Designing an antibody against a DUF3224 protein

One arginine stands out on the target, a DUF3224 domain-containing protein from Actinomycetes. It sits on a site made mostly of strands, where the starting antibody Fv meets it with a salt bridge, a backbone hydrogen bond and an aromatic ring. All structures and binding effects here are predicted by a model, and none is an experimental finding.

Target: MVEIGELLTEERGRTVGRRVVAIEGGAVKVEVTFHARGVHKGAAYENIGTYWSVAHPGGALYSEWMGGMKTDHGAGLATWRGFGAGRLGEGDVRTYRGSIITENATGELASLTGVLAIFEFSIDDNGDMLRRTWELS

Starting antibody: VH: QITLKESGPTLVKPTQTLTLTCTVSGFSLTSYAVHWIRQPPGKALEWLGVISSLDKKSYNAAFMSRLTITKDNSKNQVVLTMNNMDPVDTATYYCAREHLFSFFPAYWGQGTLVTVSS VL: DIQMTQSPSSLSASVGDRVTITCKASQDIFYFVAWYQQKPGKAPKLLIYDADRRHTGVPDRFSGSGYGTDFTFTISSLQPEDIATYFCQQNDFTLGTFGQGTKLEIK

Predicted starting complex, target first:
Amino acid sequence: MVEIGELLTEERGRTVGRRVVAIEGGAVKVEVTFHARGVHKGAAYENIGTYWSVAHPGGALYSEWMGGMKTDHGAGLATWRGFGAGRLGEGDVRTYRGSIITENATGELASLTGVLAIFEFSIDDNGDMLRRTWELS
Amino acid sequence: QITLKESGPTLVKPTQTLTLTCTVSGFSLTSYAVHWIRQPPGKALEWLGVISSLDKKSYNAAFMSRLTITKDNSKNQVVLTMNNMDPVDTATYYCAREHLFSFFPAYWGQGTLVTVSS
Amino acid sequence: DIQMTQSPSSLSASVGDRVTITCKASQDIFYFVAWYQQKPGKAPKLLIYDADRRHTGVPDRFSGSGYGTDFTFTISSLQPEDIATYFCQQNDFTLGTFGQGTKLEIK
Repeated sequence: MVEIGELLTEERGRTVGRRVVAIEGGAVKVEVTFHARGVHKGAAYENIGTYWSVAHPGGALYSEWMGGMKTDHGAGLATWRGFGAGRLGEGDVRTYRGSIITENATGELASLTGVLAIFEFSIDDNGDMLRRTWELS
Repeated sequence: QITLKESGPTLVKPTQTLTLTCTVSGFSLTSYAVHWIRQPPGKALEWLGVISSLDKKSYNAAFMSRLTITKDNSKNQVVLTMNNMDPVDTATYYCAREHLFSFFPAYWGQGTLVTVSS
Repeated sequence: DIQMTQSPSSLSASVGDRVTITCKASQDIFYFVAWYQQKPGKAPKLLIYDADRRHTGVPDRFSGSGYGTDFTFTISSLQPEDIATYFCQQNDFTLGTFGQGTKLEIK
């Protein structure tokens, strides 16, 4: 049985770049880069992430994600990648949900290696963002 | 309208336990973290702790041995318990809702003064 | 533990003046700093979060800047209603430390 387990990370930050990278099926594919700071098991880290988002019929948003993490102190480094879905929401906040795998995690982040996580990512019209990840077990 | 209100005793004797209740409205405790902060008369603000929307707790190390924060989502209440009160703990105590996209308290209650006196 | 050193401790300025208050963190905190206004007998109000973001409803004359350890809060044109004490706060994601405050008076 698949269960959502322990909260692994919580981070907040802002968009630092947005650009059109393709037109697919008449829809604009937009790349967004964000810079966030968060915590994993008490260790503070910086995360830079990039995702692409494409709108599909019926208002679904499909997205692909990648990034890198570095702890504020110590030797923690990690890379991660994922896939998500979202929808155009009411009001000022868009939310994406999906899965993330963390690769090459070291130091204070090492426990993330090989862990499949579920994420929730919210972003408002100002480009402010919140991401949480949970272990999928 | 986002509102937080602190309630509890205004006078506590040394060594007693302080219990304060923060009653919130206009938002859900399942969506926002709530902080506790205090301010001794004429002095700087002191952060005490936070309880997240997902029940994760963090406490200021200076207080963590005698501080507990709990909540009841259905009653819209966050409760601060502080053991072994001392006259130096005399302060105005605030609860505050965290900003959605930052780690900072954004909406504050009006505060309640707690005097610790023998 | 991260220390926040705020300066000056007090200042006096005239209506229309540009006012600048600084905070220095003892460690790199990126942009995770906030600025608050507190009037006598009142709870603090959040003005600036994450170094340079204005909170909802905050007038344009209030601004912030900085990254790393050095942070600046500015009132571009001081108004009579800006008499208050101003505090910075760092948030090491789950722990907060406030500066000692700057009392602002208007002549």

Numbering runs sequentially along each chain and follows no antibody convention. That arginine is the target's Arg12, held by the heavy-chain loop CDR-H3, while the light-chain loops gather around the target's Arg14 and Arg37. The starting antibody is our first running best.

Problem. What is the binding outcome of swapping light-chain Asp52 to Lys, in CDR-L2?

Solution. A predicted reduction. The aspartate forms a salt bridge with the target's Arg14, and lysine would replace that attraction with repulsion. This is an inference, since the mutant cannot be placed reliably on the target. We keep the aspartate.

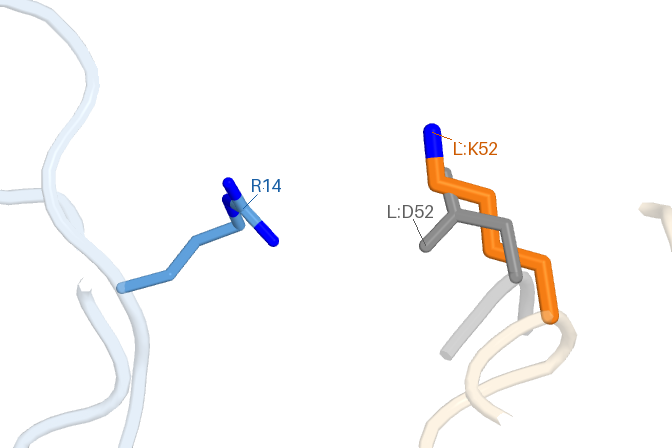
Light-chain Asp52 to Lys, with the old side chain in gray, the new one in orange and the target's Arg14 in blue. Throughout, dashed lines are the polar contacts of just the one model drawn; the text counts only contacts that most of the models share.

Problem. Consider heavy-chain Ser102 to Ala, in CDR-H3. Is it worth making?

Solution. Probably, yes: a gain in binding is predicted. Both side chains only graze the target's Arg12, so their own contacts do not explain it. Elsewhere, heavy-chain Phe103 gains contact with the target's Glu10, and light-chain Asn91 gains a backbone hydrogen bond to the target's Arg37, suggesting that the loops settle differently. This mutant becomes the running best.

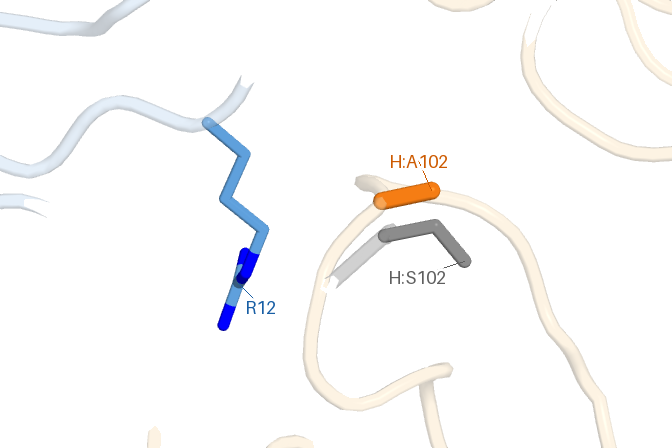
Heavy-chain Ser102 to Ala, beside the target's Arg12.

Problem. What consequence does light-chain Arg53 to Gly, in CDR-L2, have for binding?

Solution. Predicted binding becomes much weaker. Although close to the target's similarly charged Arg14, this arginine rests against it, hydrogen-bonds to the backbone of the target's Asn126 and forms a salt bridge with its Asp128. The mutant's placement is uncertain, but glycine has no side chain to do that work. Arginine stays.

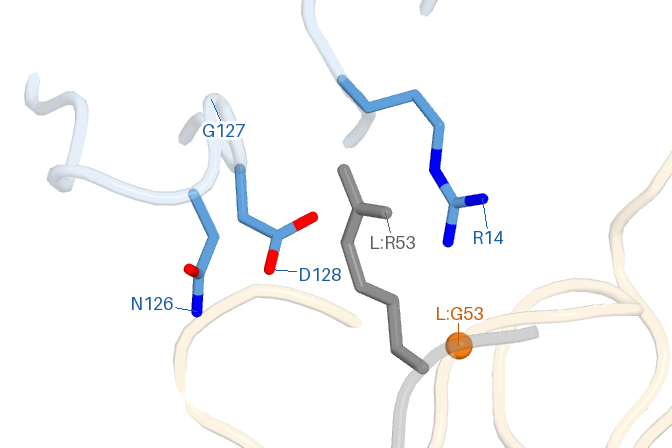
Light-chain Arg53 to Gly, with the target's Arg14, Asn126 and Asp128.

Problem. Does light-chain Asn91 to Thr, in CDR-L3, reduce affinity?

Solution. Yes, it is predicted to. The backbone hydrogen bond to the target's Arg37 gives way to a glancing contact, and heavy-chain Phe103 loses the target's Glu10. Threonine branches close to the backbone and may shift the loop, at a cost that new contacts elsewhere do not repay. We keep the asparagine.

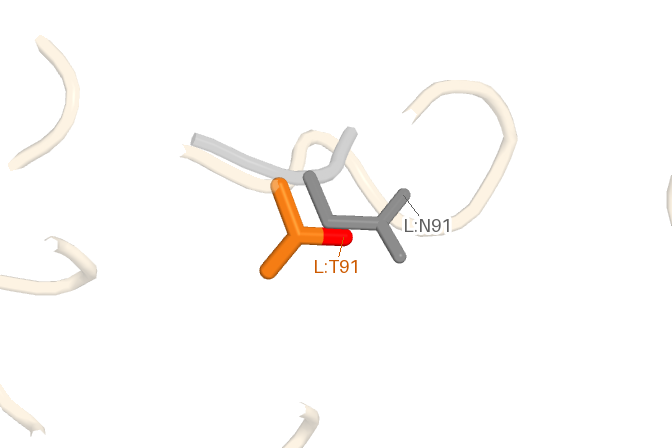
Light-chain Asn91 to Thr, with no target residue near enough to be drawn.

Problem. What happens to binding if we go with heavy-chain Ala102 to Tyr?

Solution. It gets far weaker in the model. Alanine only brushes the target's Arg12, and with tyrosine no dependable bound structure emerges. Since serine and alanine both fit, the likely trouble is too little room for a ring. Alanine remains.

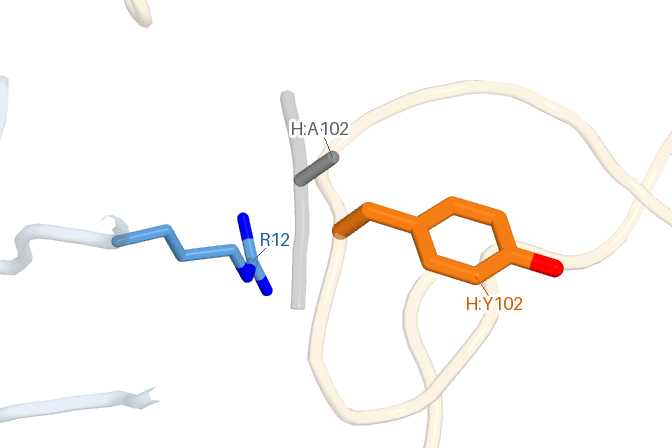
Heavy-chain Ala102 to Tyr, beside the target's Arg12.

Problem. What is the expected binding outcome of light-chain Phe32 to Leu, in CDR-L1?

Solution. Binding is expected to stay about the same. Phenylalanine lies against the target's Ala36 and Arg37, whereas leucine scarcely reaches that arginine. Light-chain Phe30 and Phe93 both pick up contact with it, which may compensate, though Phe30 leaves the target's His35 and Glu46. The running best stands.

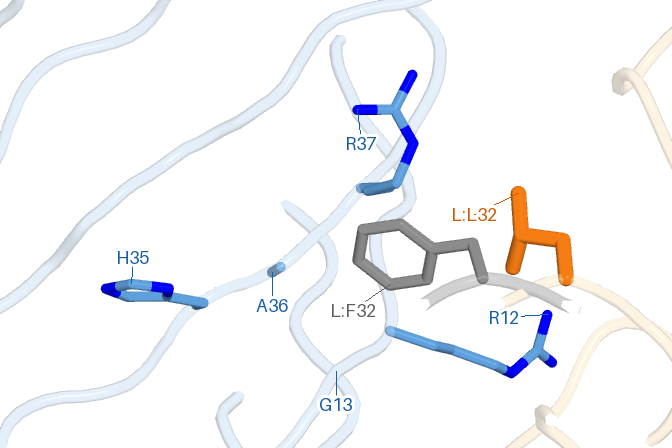
Light-chain Phe32 to Leu, with the target's His35, Ala36 and Arg37.

Problem. What is the binding outcome of heavy-chain Leu54 to Asp, in CDR-H2?

Solution. No meaningful shift is predicted. Either side chain touches the target's Leu7, and contacts elsewhere are both gained and lost. If a charged residue serves as well as a greasy one, leucine probably contributes little here. The swap is not carried forward.

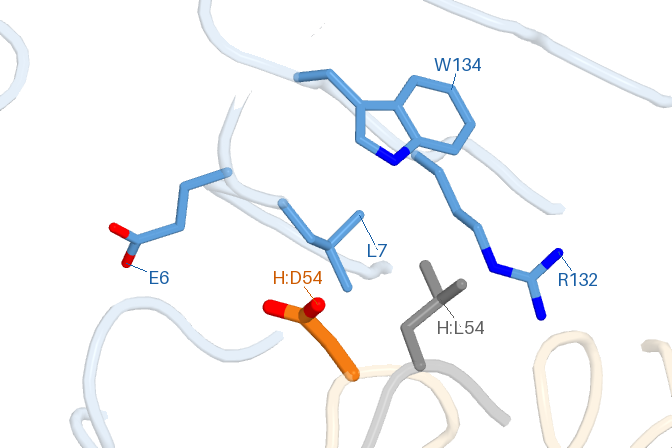
Heavy-chain Leu54 to Asp, with the target's Glu6, Leu7, Arg132 and Trp134.

Problem. Suppose we swap heavy-chain Phe101 to Leu, in CDR-H3. Is that worthwhile?

Solution. Probably not; binding is predicted to fall sharply. The ring lies across the target's Asp124, Asp128, Met129 and Leu130. The mutant has no trustworthy placement, but a smaller, branched side chain presumably cannot cover this patch as a flat ring does. We set it aside.

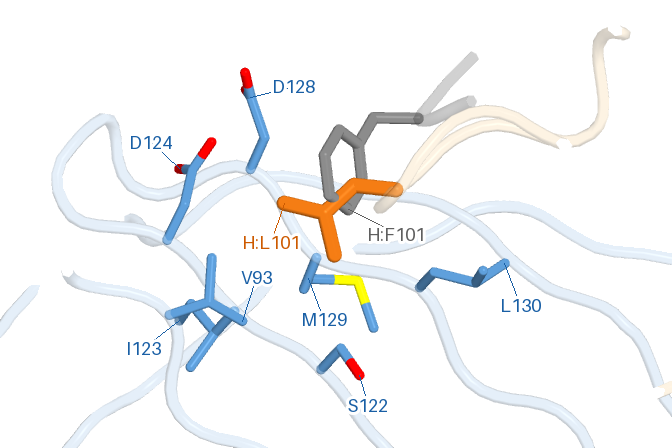
Heavy-chain Phe101 to Leu, with the target's Asp124, Asp128, Met129 and Leu130.

Problem. What consequence does light-chain Arg53 to Tyr have for binding?

Solution. Modelled binding becomes much weaker, and how the mutant would sit is unclear. Tyrosine offers bulk and a hydroxyl but cannot form a salt bridge with the target's Asp128. Taken with glycine, this suggests that the position depends on arginine's charge and reach, so we retain it.

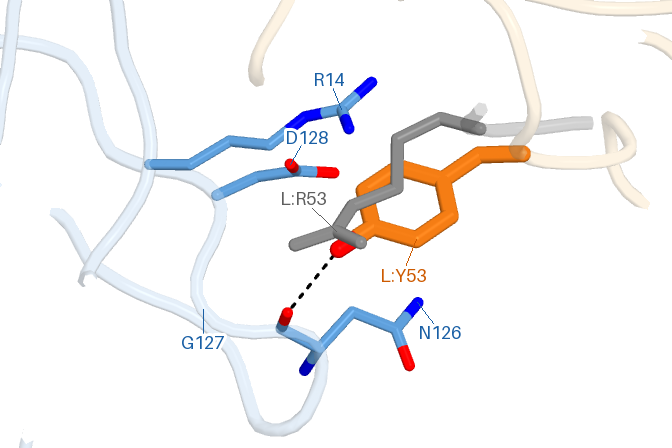
Light-chain Arg53 to Tyr, with the target's Arg14, Asn126 and Asp128.

Problem. Does heavy-chain Phe101 to Tyr reduce affinity?

Solution. No, it raises the predicted affinity. The ring still rests on the target's Asp128 and Leu130, and the residue now hydrogen-bonds to the target's Asp124. A carboxylate is a good partner for a hydroxyl, which plausibly explains the gain. This mutant, which also carries heavy-chain Ala102, becomes the running best.

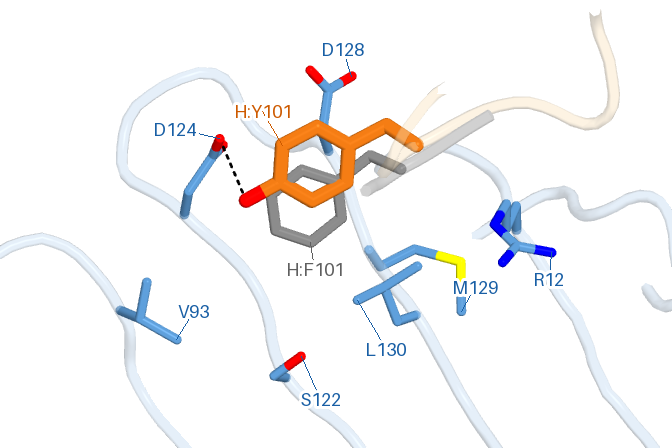
Heavy-chain Phe101 to Tyr, with the target's Asp124, Asp128, Met129 and Leu130.

Problem. What happens to binding if we go with heavy-chain Leu54 to Tyr?

Solution. It is predicted to improve greatly. Leucine meets only the target's Leu7, while tyrosine also reaches its Arg132 and Trp134. Their flat side chains suit an aromatic neighbor, so the gain probably comes from surface that leucine and aspartate leave unused. Elsewhere, heavy-chain Phe103 adds contact with the target's Val39, although heavy-chain Glu98 nears the target's similarly charged Glu10. We carry this swap into the running best.

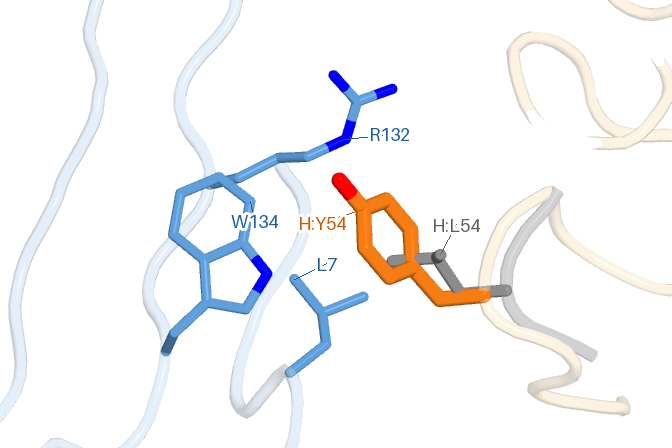
Heavy-chain Leu54 to Tyr, with the target's Leu7, Arg132 and Trp134.

Problem. What is the expected binding outcome of heavy-chain Phe103 to Tyr, in CDR-H3?

Solution. Greatly diminished binding is expected. Phenylalanine nestles among the target's Glu10, Glu11, Arg12, Arg37 and Val39. Tyrosine hydrogen-bonds to the target's backbone at Glu10, Arg12 and Arg37, but keeps close packing only with Glu11 and Arg12. The hydroxyl may push the ring out of a snug seat, costing more than the new bonds return. Phenylalanine stays.

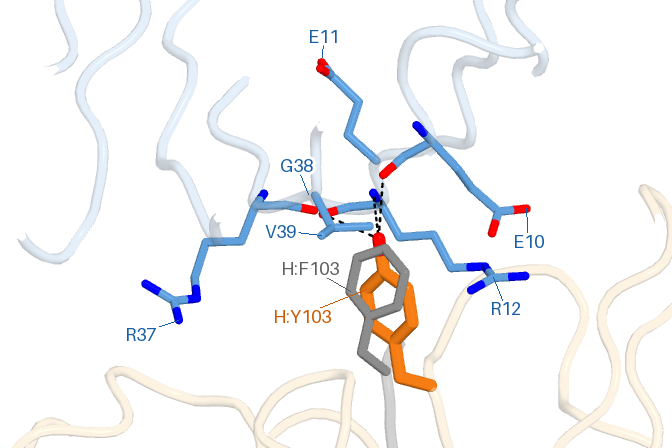
Heavy-chain Phe103 to Tyr, with the target's Glu10, Glu11, Arg12, Arg37 and Val39.

Problem. What is the binding outcome of light-chain Phe32 to Tyr?

Solution. A large predicted reduction. Tyrosine keeps the target's Arg37 but loses its Ala36, and heavy-chain Lys56 loses both a salt bridge to the target's Glu6 and contact with its Leu7. Leucine also gives up that alanine without harm, so the likelier cause is that the longer, polar side chain shifts the antibody. We keep the phenylalanine.

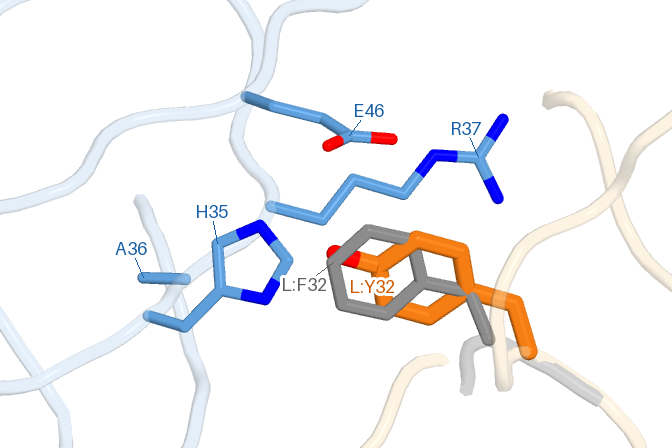
Light-chain Phe32 to Tyr, with the target's His35, Ala36, Arg37 and Glu46.

Problem. Consider light-chain Phe30 to Asn, in CDR-L1. Is it worth making?

Solution. Probably not; binding is predicted to fall. The ring covers the target's His35 and Glu46, while asparagine offers a hydrogen bond to that glutamate. Heavy-chain Phe103 also loses the target's Glu10 and Glu11. The lost packing seems to outweigh the new contacts, and the running best stands.

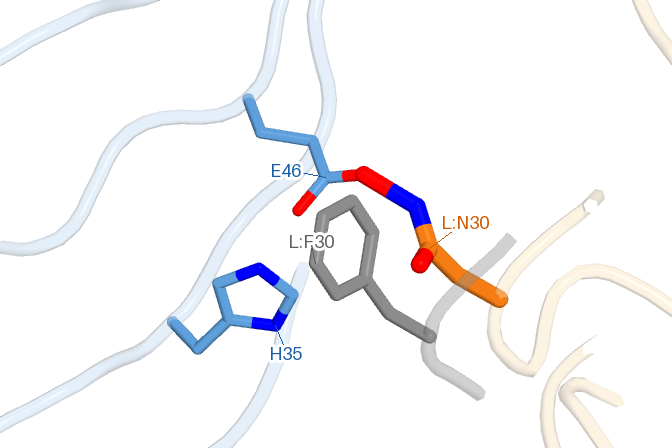
Light-chain Phe30 to Asn, with the target's His35 and Glu46.

The best design overall combines three heavy-chain swaps, Ser102 to Ala, Phe101 to Tyr and Leu54 to Tyr. It is predicted to bind far better than the start, and its interface is modelled with confidence.

Final antibody: VH: QITLKESGPTLVKPTQTLTLTCTVSGFSLTSYAVHWIRQPPGKALEWLGVISSYDKKSYNAAFMSRLTITKDNSKNQVVLTMNNMDPVDTATYYCAREHLYAFFPAYWGQGTLVTVSS VL: DIQMTQSPSSLSASVGDRVTITCKASQDIFYFVAWYQQKPGKAPKLLIYDADRRHTGVPDRFSGSGYGTDFTFTISSLQPEDIATYFCQQNDFTLGTFGQGTKLEIK

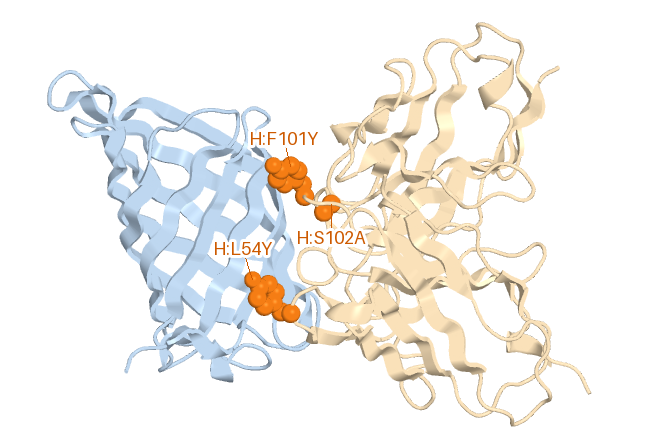
The whole final complex, with the target in pale blue, the antibody in pale orange and the side chains that differ from the start as orange spheres.

What, then, does this target want? The predictions favor aromatic rings matched to their surroundings: heavy-chain Tyr54 against the target's Leu7, Arg132 and Trp134, and heavy-chain Tyr101 with its hydroxyl at the target's Asp124. They favor phenylalanine at heavy-chain 103 and light-chain 30, phenylalanine or leucine at light-chain 32, and a small alanine at heavy-chain 102. They also favor two charge pairs, light-chain Asp52 with the target's Arg14 and light-chain Arg53 with the target's Asp128, along with light-chain Asn91 beside the target's Arg37.

They argue against breaking those pairs, giving up the rings at heavy-chain 101 or light-chain 30, and putting tyrosine at heavy-chain 102, heavy-chain 103 or light-chain 32. On this surface, an added hydrogen bond appears to help only where the surrounding packing largely survives.